Side-chain swaps in a nanobody against a DUF4387 protein

The target is a bacterial DUF4387 domain-containing protein.

Target sequence: MKYKLIDVASVIRSKNSGPYELTFDVIFKDFDMYNKVKAAKAIDEKAFCRLYNIPESDIIKLVYFDPAKAVKVTIVRPIPSGALGETDVYGAQQHAPLMKYEFEL

Starting nanobody (the binder), numbered sequentially along the chain: QVQLVESGGGLVQAGGSLRLSCAASGITDSIDVLGWYRQAPGKERELVAGILLDFGILYYADSVKGRFTISRDNAKNTVYLQMNSLKPEDTAVYYCAAITILPSDKDYWGQGTQVTVSS

A model of the two together, with the target as the first chain:
Amino acid sequence: MKYKLIDVASVIRSKNSGPYELTFDVIFKDFDMYNKVKAAKAIDEKAFCRLYNIPESDIIKLVYFDPAKAVKVTIVRPIPSGALGETDVYGAQQHAPLMKYEFEL
Amino acid sequence: QVQLVESGGGLVQAGGSLRLSCAASGITDSIDVLGWYRQAPGKERELVAGILLDFGILYYADSVKGRFTISRDNAKNTVYLQMNSLKPEDTAVYYCAAITILPSDKDYWGQGTQVTVSS
Repeated sequence: MKYKLIDVASVIRSKNSGPYELTFDVIFKDFDMYNKVKAAKAIDEKAFCRLYNIPESDIIKLVYFDPAKAVKVTIVRPIPSGALGETDVYGAQQHAPLMKYEFEL
Repeated sequence: QVQLVESGGGLVQAGGSLRLSCAASGITDSIDVLGWYRQAPGKERELVAGILLDFGILYYADSVKGRFTISRDNAKNTVYLQMNSLKPEDTAVYYCAAITILPSDKDYWGQGTQVTVSS
């Protein structure tokens, strides 16, 4: 069955976690969907690489945190926070591709 | 060094309230969670409530949801657990915890504060 991440997540957020790093949190609405997503690895390094057009070497961490029904992902960003040309200094707008993510279970 | 000091435990009758405090110092950017765990005699340490620090997101064990409230005073680096409608099964040693979600397993714990709920 096909799902949209925005329909099953209660939180999809991004922020800068350093001058060269972006962190994303995805919090699921319930444990049933969270456990299915975790078991299928429906959010994994390859999915992020496709969504953000980055190599796997740019995935710093991707972890499932059961108590919060959360997936935390940290990636290398190409333009450091505060650099010339940066339009999202706090990294708060970088979750837009993830909002459109769809997956099958 | 990360240091966690709990206070506010004690004896209370069922239906009563307590507020636990955790003074946290030395918190580094590698710490992902500040929260509370508890351990009753003969049982495993279990989650009570936590704060995902990156976004300030709160989470609770089902057994305490609606009765307990976790909060943080960022100016004082203090985490609170407001415990209302206490039950005898809430009796435990309560531990403040600073958790790293990374595989390093470097978690930090306070010494604990006893909470006893009499029937």

All structures and binding effects described here are computed predictions, not experimental measurements.

The first trial makes the swap I101P in the binder's CDR3, and by the model's reckoning the variant is a weaker binder than the starting design. Neither sequence docks in a reliable pose, so contacts cannot explain the difference. The starting sequence remains the working design.

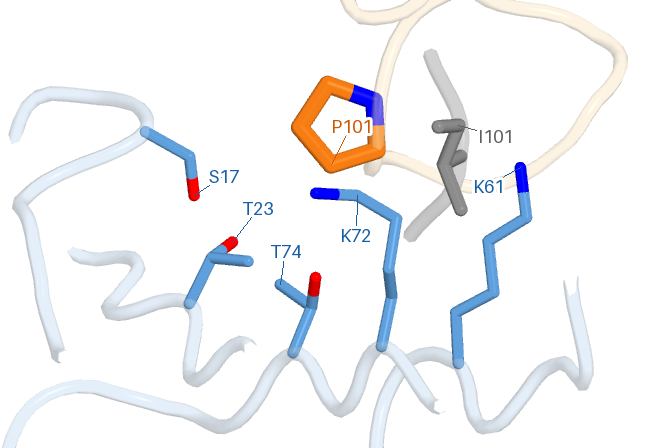
I101P with the old binder laid onto the new pose, showing the old side chain in gray, the new one in orange and target S17, T23, K61, K72 and T74 in blue. In every panel, a dashed line is a polar contact in that particular model; the text follows the consensus of the predictions, so the two can differ.

As for D105E, also in CDR3, the binder is predicted to bind about as well as before. The swap lengthens the side chain while preserving its negative charge, and E105 forms no lasting contact with the target. It is not kept.

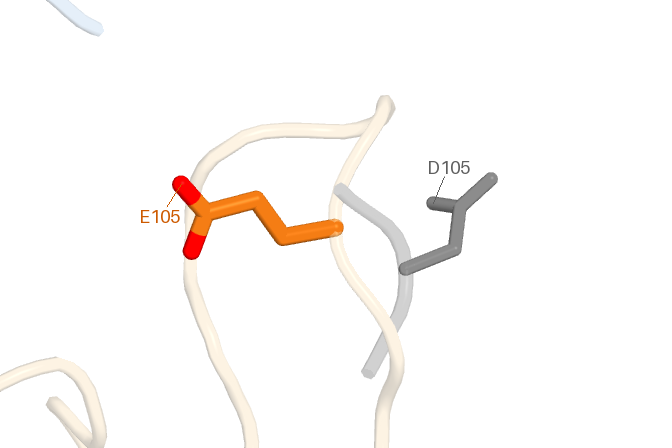
D105E, with no target residue close enough to draw.

L58P in CDR2 yields a binder predicted to grip the target far more firmly. The uncertain docking gives way to a defined pose, although P58 itself has no consistent target contact. Proline restricts the backbone, so it may hold CDR2 in a shape that presents its neighbors to the target. This variant becomes the working design.

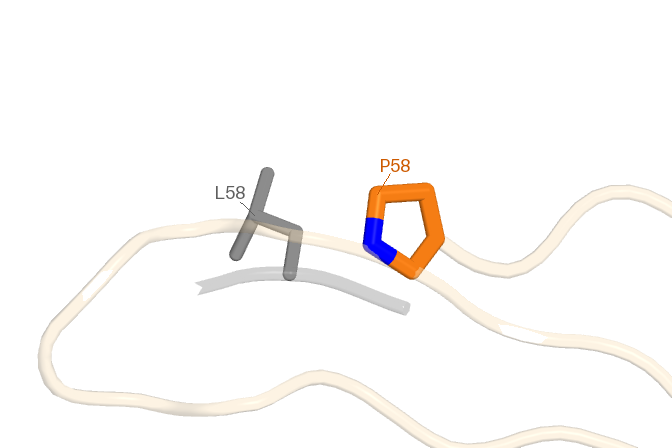
L58P, with no target residue within drawing range.

The adjacent CDR2 swap, Y59M, appears neutral for predicted binding. Y59 rests against target F65, P67 and A68, while methionine retains P67 and A68 but loses F65. A flexible nonpolar chain seems an adequate substitute for the ring on this hydrophobic patch. The working design keeps Y59.

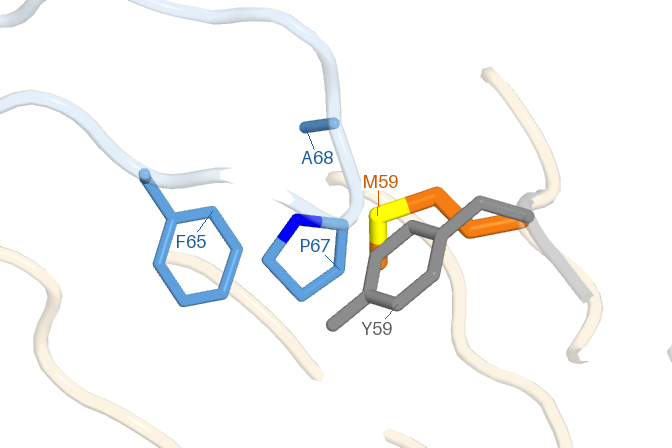
Y59M beside target F65, P67 and A68.

For F55W in CDR2, the prediction is a loss in affinity. F55 lies across target strand residues V11, R13, D25 and I27. Tryptophan hydrogen-bonds to D25 but packs only against R13, and binder D54 loses its packing and salt bridge with that arginine. The larger ring probably cannot settle onto V11 and I27, and the swap is dropped.

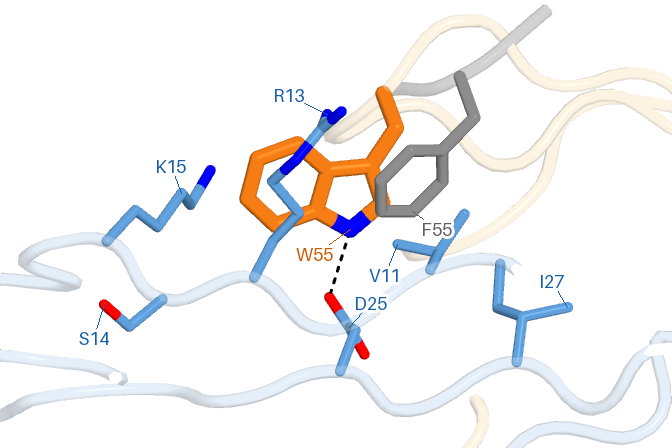
F55W with target V11, R13, S14, K15, D25 and I27.

According to the model, the F55Y variant is a stronger binder than the working design. Tyrosine preserves the packing on target V11, R13, D25 and I27 and adds a hydrogen bond to D25, presumably through its hydroxyl. Binder D54 again loses its contacts with R13, so that loss alone does not account for the tryptophan result. The likely advantage is a polar bond gained without giving up the ring's fit. F55Y is carried forward.

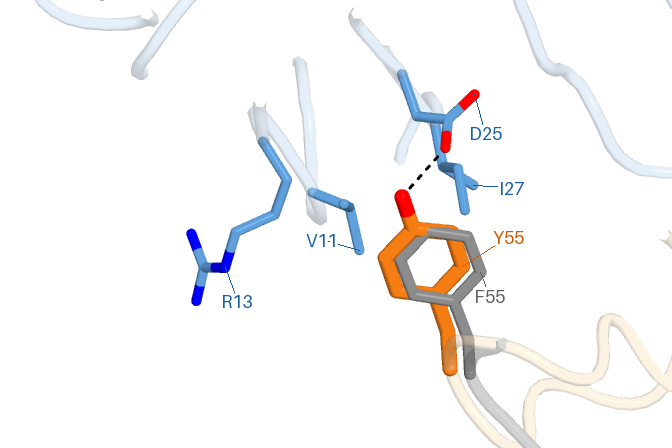
F55Y with target V11, R13, D25 and I27.

With I57W in CDR2, the binder ends up with much poorer predicted binding. I57 only grazes target V11 and I27. Tryptophan packs against both, but binder L52 loses its own contact with I27. The added bulk may displace a more useful neighbor, and I57 stays.

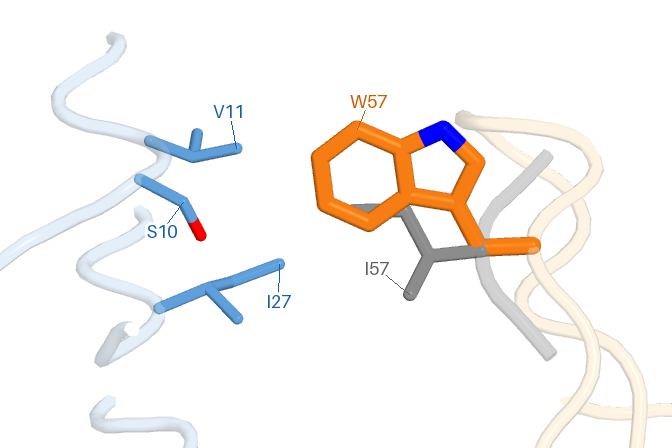
I57W near target S10, V11 and I27.

I57Y gives a binder expected to hold the target less firmly. Tyrosine replaces the glancing isoleucine contacts with packing on target I27 and A68 and a hydrogen bond to K69, yet binder L52 again comes off I27. Both aromatic swaps add direct contacts and fare worse, which suggests that this position has little room for a ring. The swap is not kept.

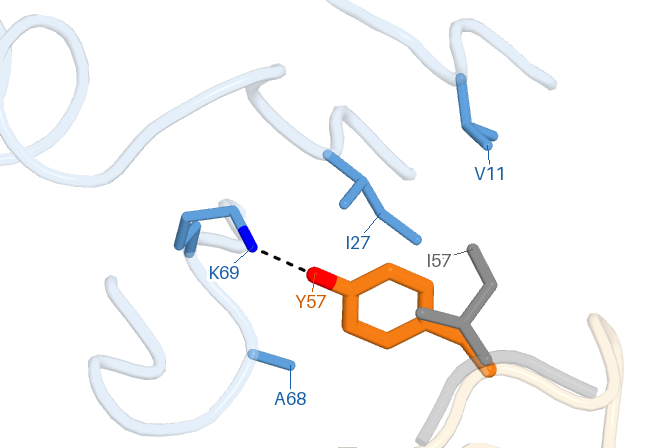
I57Y among target V11, I27, A68 and K69.

In CDR3, S104P seems to leave modelled binding unchanged. Neither serine nor proline engages the target consistently, and stiffening the backbone here brings no evident benefit. S104 is retained.

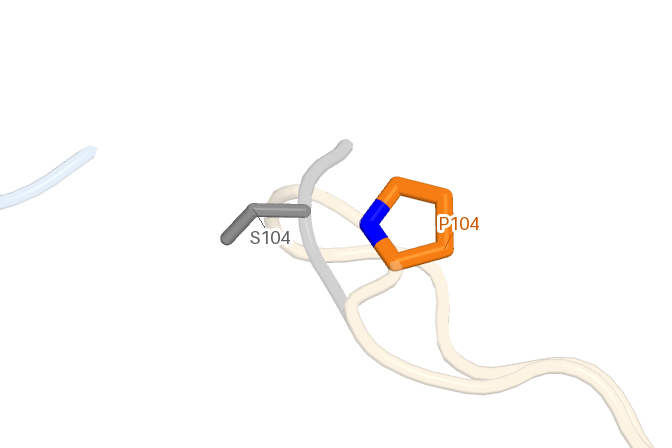
S104P, with no target residue near enough to show.

For I31T in CDR1, the model indicates no real difference in affinity. A nonpolar side chain becomes smaller and more polar, but neither makes sustained contact with the target. The working design is unchanged.

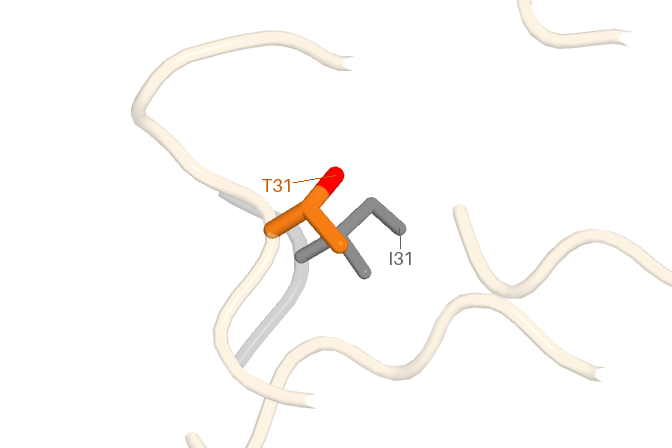
I31T, with no target residue close enough to draw.

By the model's estimate, the L53I variant is as good a binder as the working design. Although position 53 is in CDR2, neither of these nonpolar isomers stays in touch with the target. The swap is not adopted.

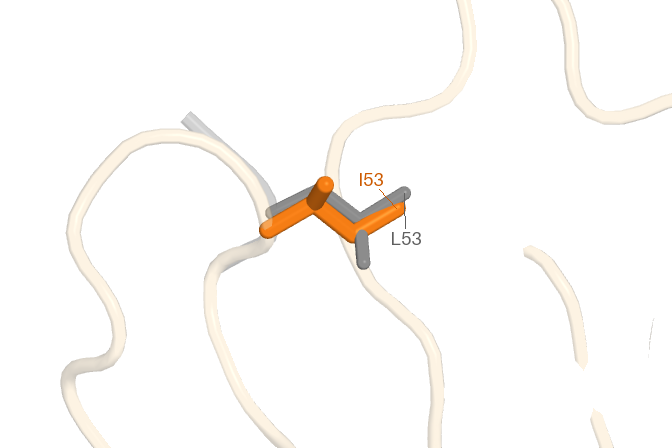
L53I, with no target residue within drawing range.

As for Y59N, the binder is predicted to bind far worse. The tyrosine's packing on target F65, P67 and A68 gives way to a complex with no reliable pose. Asparagine is short and polar, and probably cannot cover the hydrophobic patch as tyrosine and methionine do. Y59 stays.

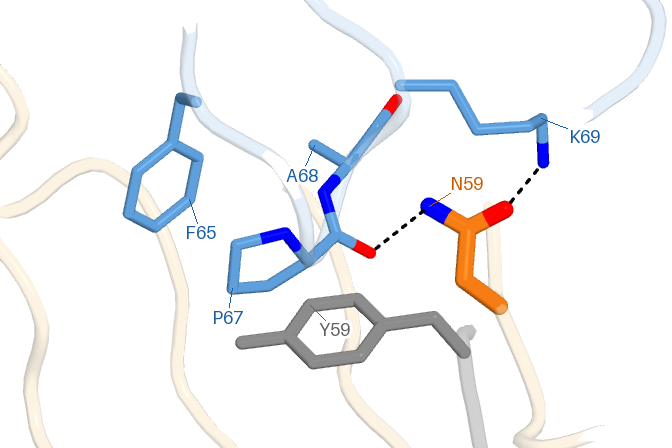
Y59N with target F65, P67, A68 and K69.

L102Q in CDR3 produces a binder modelled to grip the target just as firmly. Leucine packs against target K61, and glutamine keeps that packing while hydrogen-bonding to K61 and T74. The new bonds may only repay the cost of taking polar groups out of water. L102 is retained.

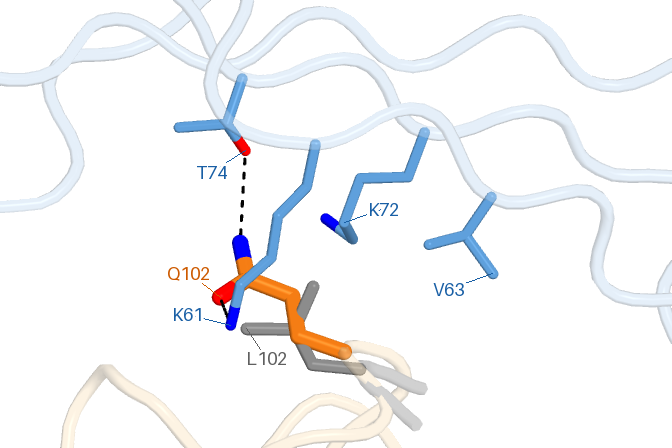
L102Q with target K61, V63, K72 and T74.

Y59R appears to hurt predicted binding severely. As with asparagine, the model no longer finds a dependable pose once the tyrosine on target F65, P67 and A68 is replaced. Arginine is long but charged, so this patch seems to need nonpolar character as well as reach. The swap is dropped.

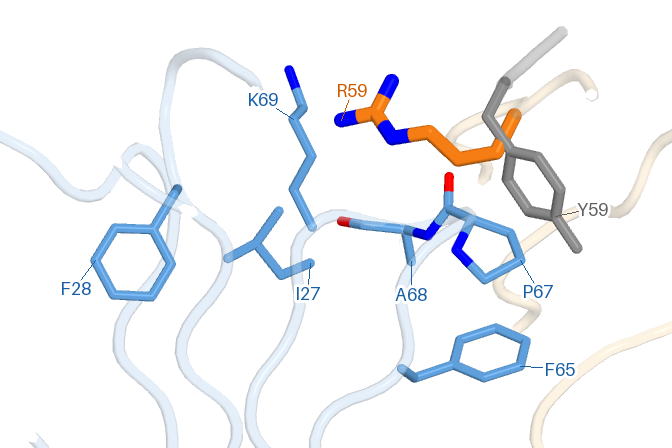
Y59R with target I27, F28, F65, P67, A68 and K69.

For I31T+P103Y+K106R, spanning CDR1 and CDR3, the prediction is a gain in affinity. P103 brushes target V63, whereas Y103 lightly touches I60 and K61. Positions 31 and 106 make no lasting target contact before or after, and binder D32 gains packing on target K72. I31T was neutral alone, but this trial cannot assign the gain to any one swap. All three enter the working design.

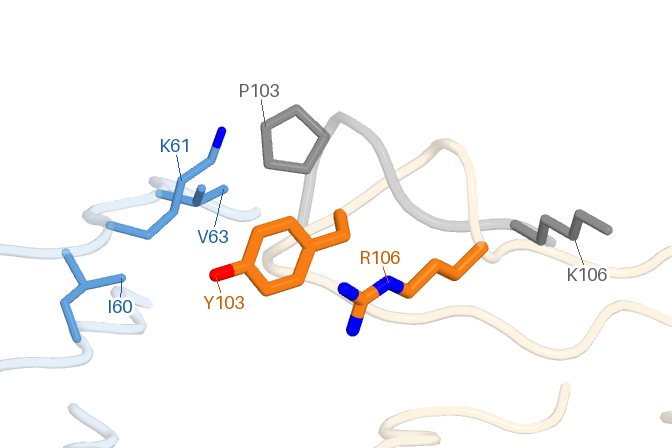
P103Y and K106R with target I60, K61 and V63.

By the model's reckoning, the Y55D+I99Y+I101F variant is a far weaker binder than the working design. Beforehand, Y55 packs on target V11, R13, D25 and I27 and hydrogen-bonds to D25. In CDR3, I99 grazes target F65, and I101 packs on V63, F65 and K72. The variant has no reliable pose. Aspartate removes the ring and could repel D25, while the two new aromatics could crowd CDR3, but these effects cannot be separated. None of the swaps is kept.

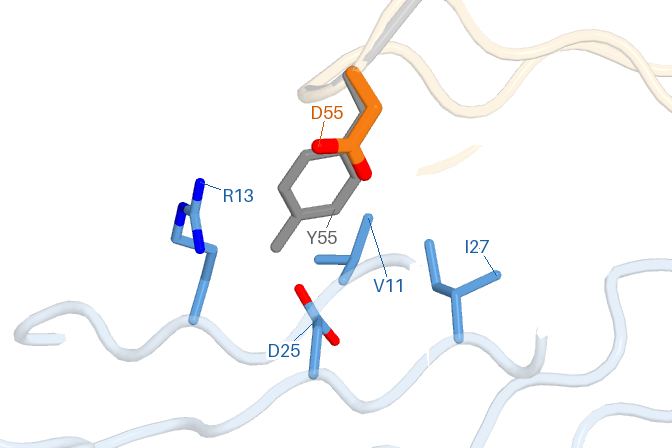
Y55D with the variant laid onto the earlier design's pose, showing target V11, R13, D25 and I27.

When L53I is tried again on the updated working design, the binder ends up with about the same predicted binding. Neither side chain holds a target contact in this background either, and L53 stays.

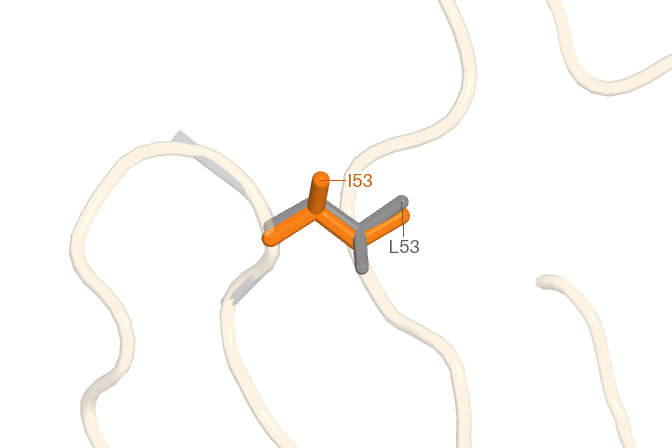
L53I in this background, with no target residue near enough to show.

T28D in CDR1 yields a binder expected to hold the target just as firmly. Threonine has no persistent target contact, and the added negative charge finds no partner there. The swap is not adopted.

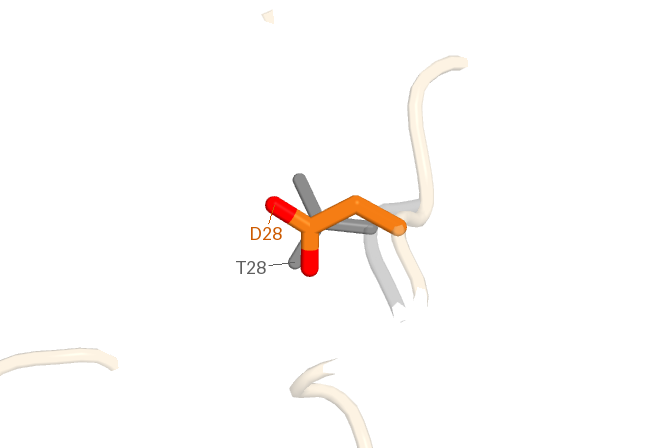
T28D, with no target residue close enough to draw.

Y103G in CDR3 seems to hurt modelled binding. Tyrosine lightly touches target I60 and K61, while glycine grazes only K61. Binder L102 gains a backbone hydrogen bond to K61, which evidently does not compensate. The ring may contribute more than its light contacts imply, or glycine may leave the loop too flexible. Y103 is retained.

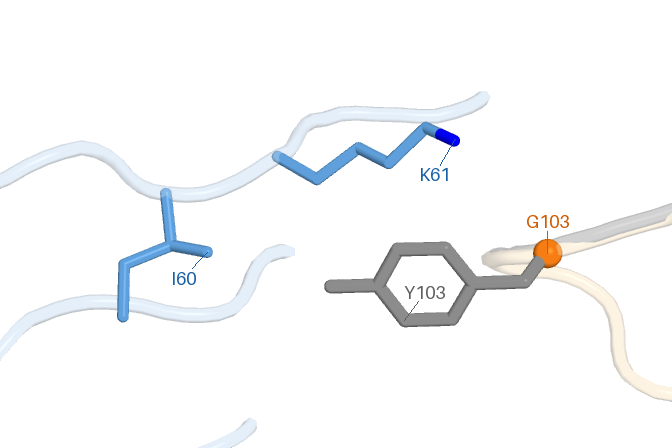
Y103G beside target I60 and K61.

The best design overall carries I31T+F55Y+L58P+P103Y+K106R. It has a confidently modelled interface and is predicted to bind far better than the starting nanobody.

Final sequence: QVQLVESGGGLVQAGGSLRLSCAASGITDSTDVLGWYRQAPGKERELVAGILLDYGIPYYADSVKGRFTISRDNAKNTVYLQMNSLKPEDTAVYYCAAITILYSDRDYWGQGTQVTVSS

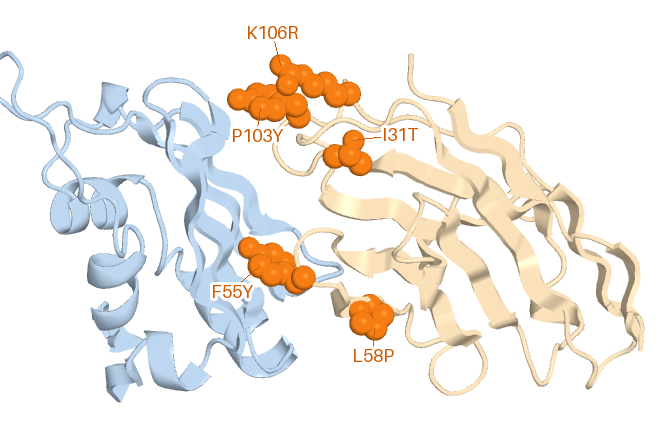
The whole final complex, with the target in pale blue, the binder in pale orange and the side chains that differ from the start as orange spheres.

The predictions favor a binder that covers the target's strand face and the adjoining P67 and A68 loop with closely fitting, largely nonpolar side chains. In CDR2, position 55 does best with tyrosine, which spans target V11, R13, D25 and I27 and hydrogen-bonds to D25. Position 59 needs a sizeable hydrophobic residue, tyrosine or methionine, on the patch formed by target F65, P67 and A68. Proline is favored at 58, probably for loop shape, and isoleucine at 57 leaves binder L52 free to pack on target I27.

In CDR3, I101 and L102 together cover target K61, V63, F65 and K72, with glutamine tolerated at 102 and tyrosine preferred to glycine at 103. Binder V33 and framework L47 add packing on target F65 and P67, respectively. Binder D32 forms a salt bridge with target K72, and binder D54 forms one with target K15 despite lying near the like-charged D25. These last four binder positions are untested by swaps.

The predictions disfavor tryptophan at 55, aromatic bulk at 57, asparagine or arginine at 59, and the combination Y55D+I99Y+I101F. The single swaps tried at binder positions 28, 31, 53, 104 and 105, which lack sustained target contact, make little difference. Added contacts appear most useful when they preserve the packing already in place.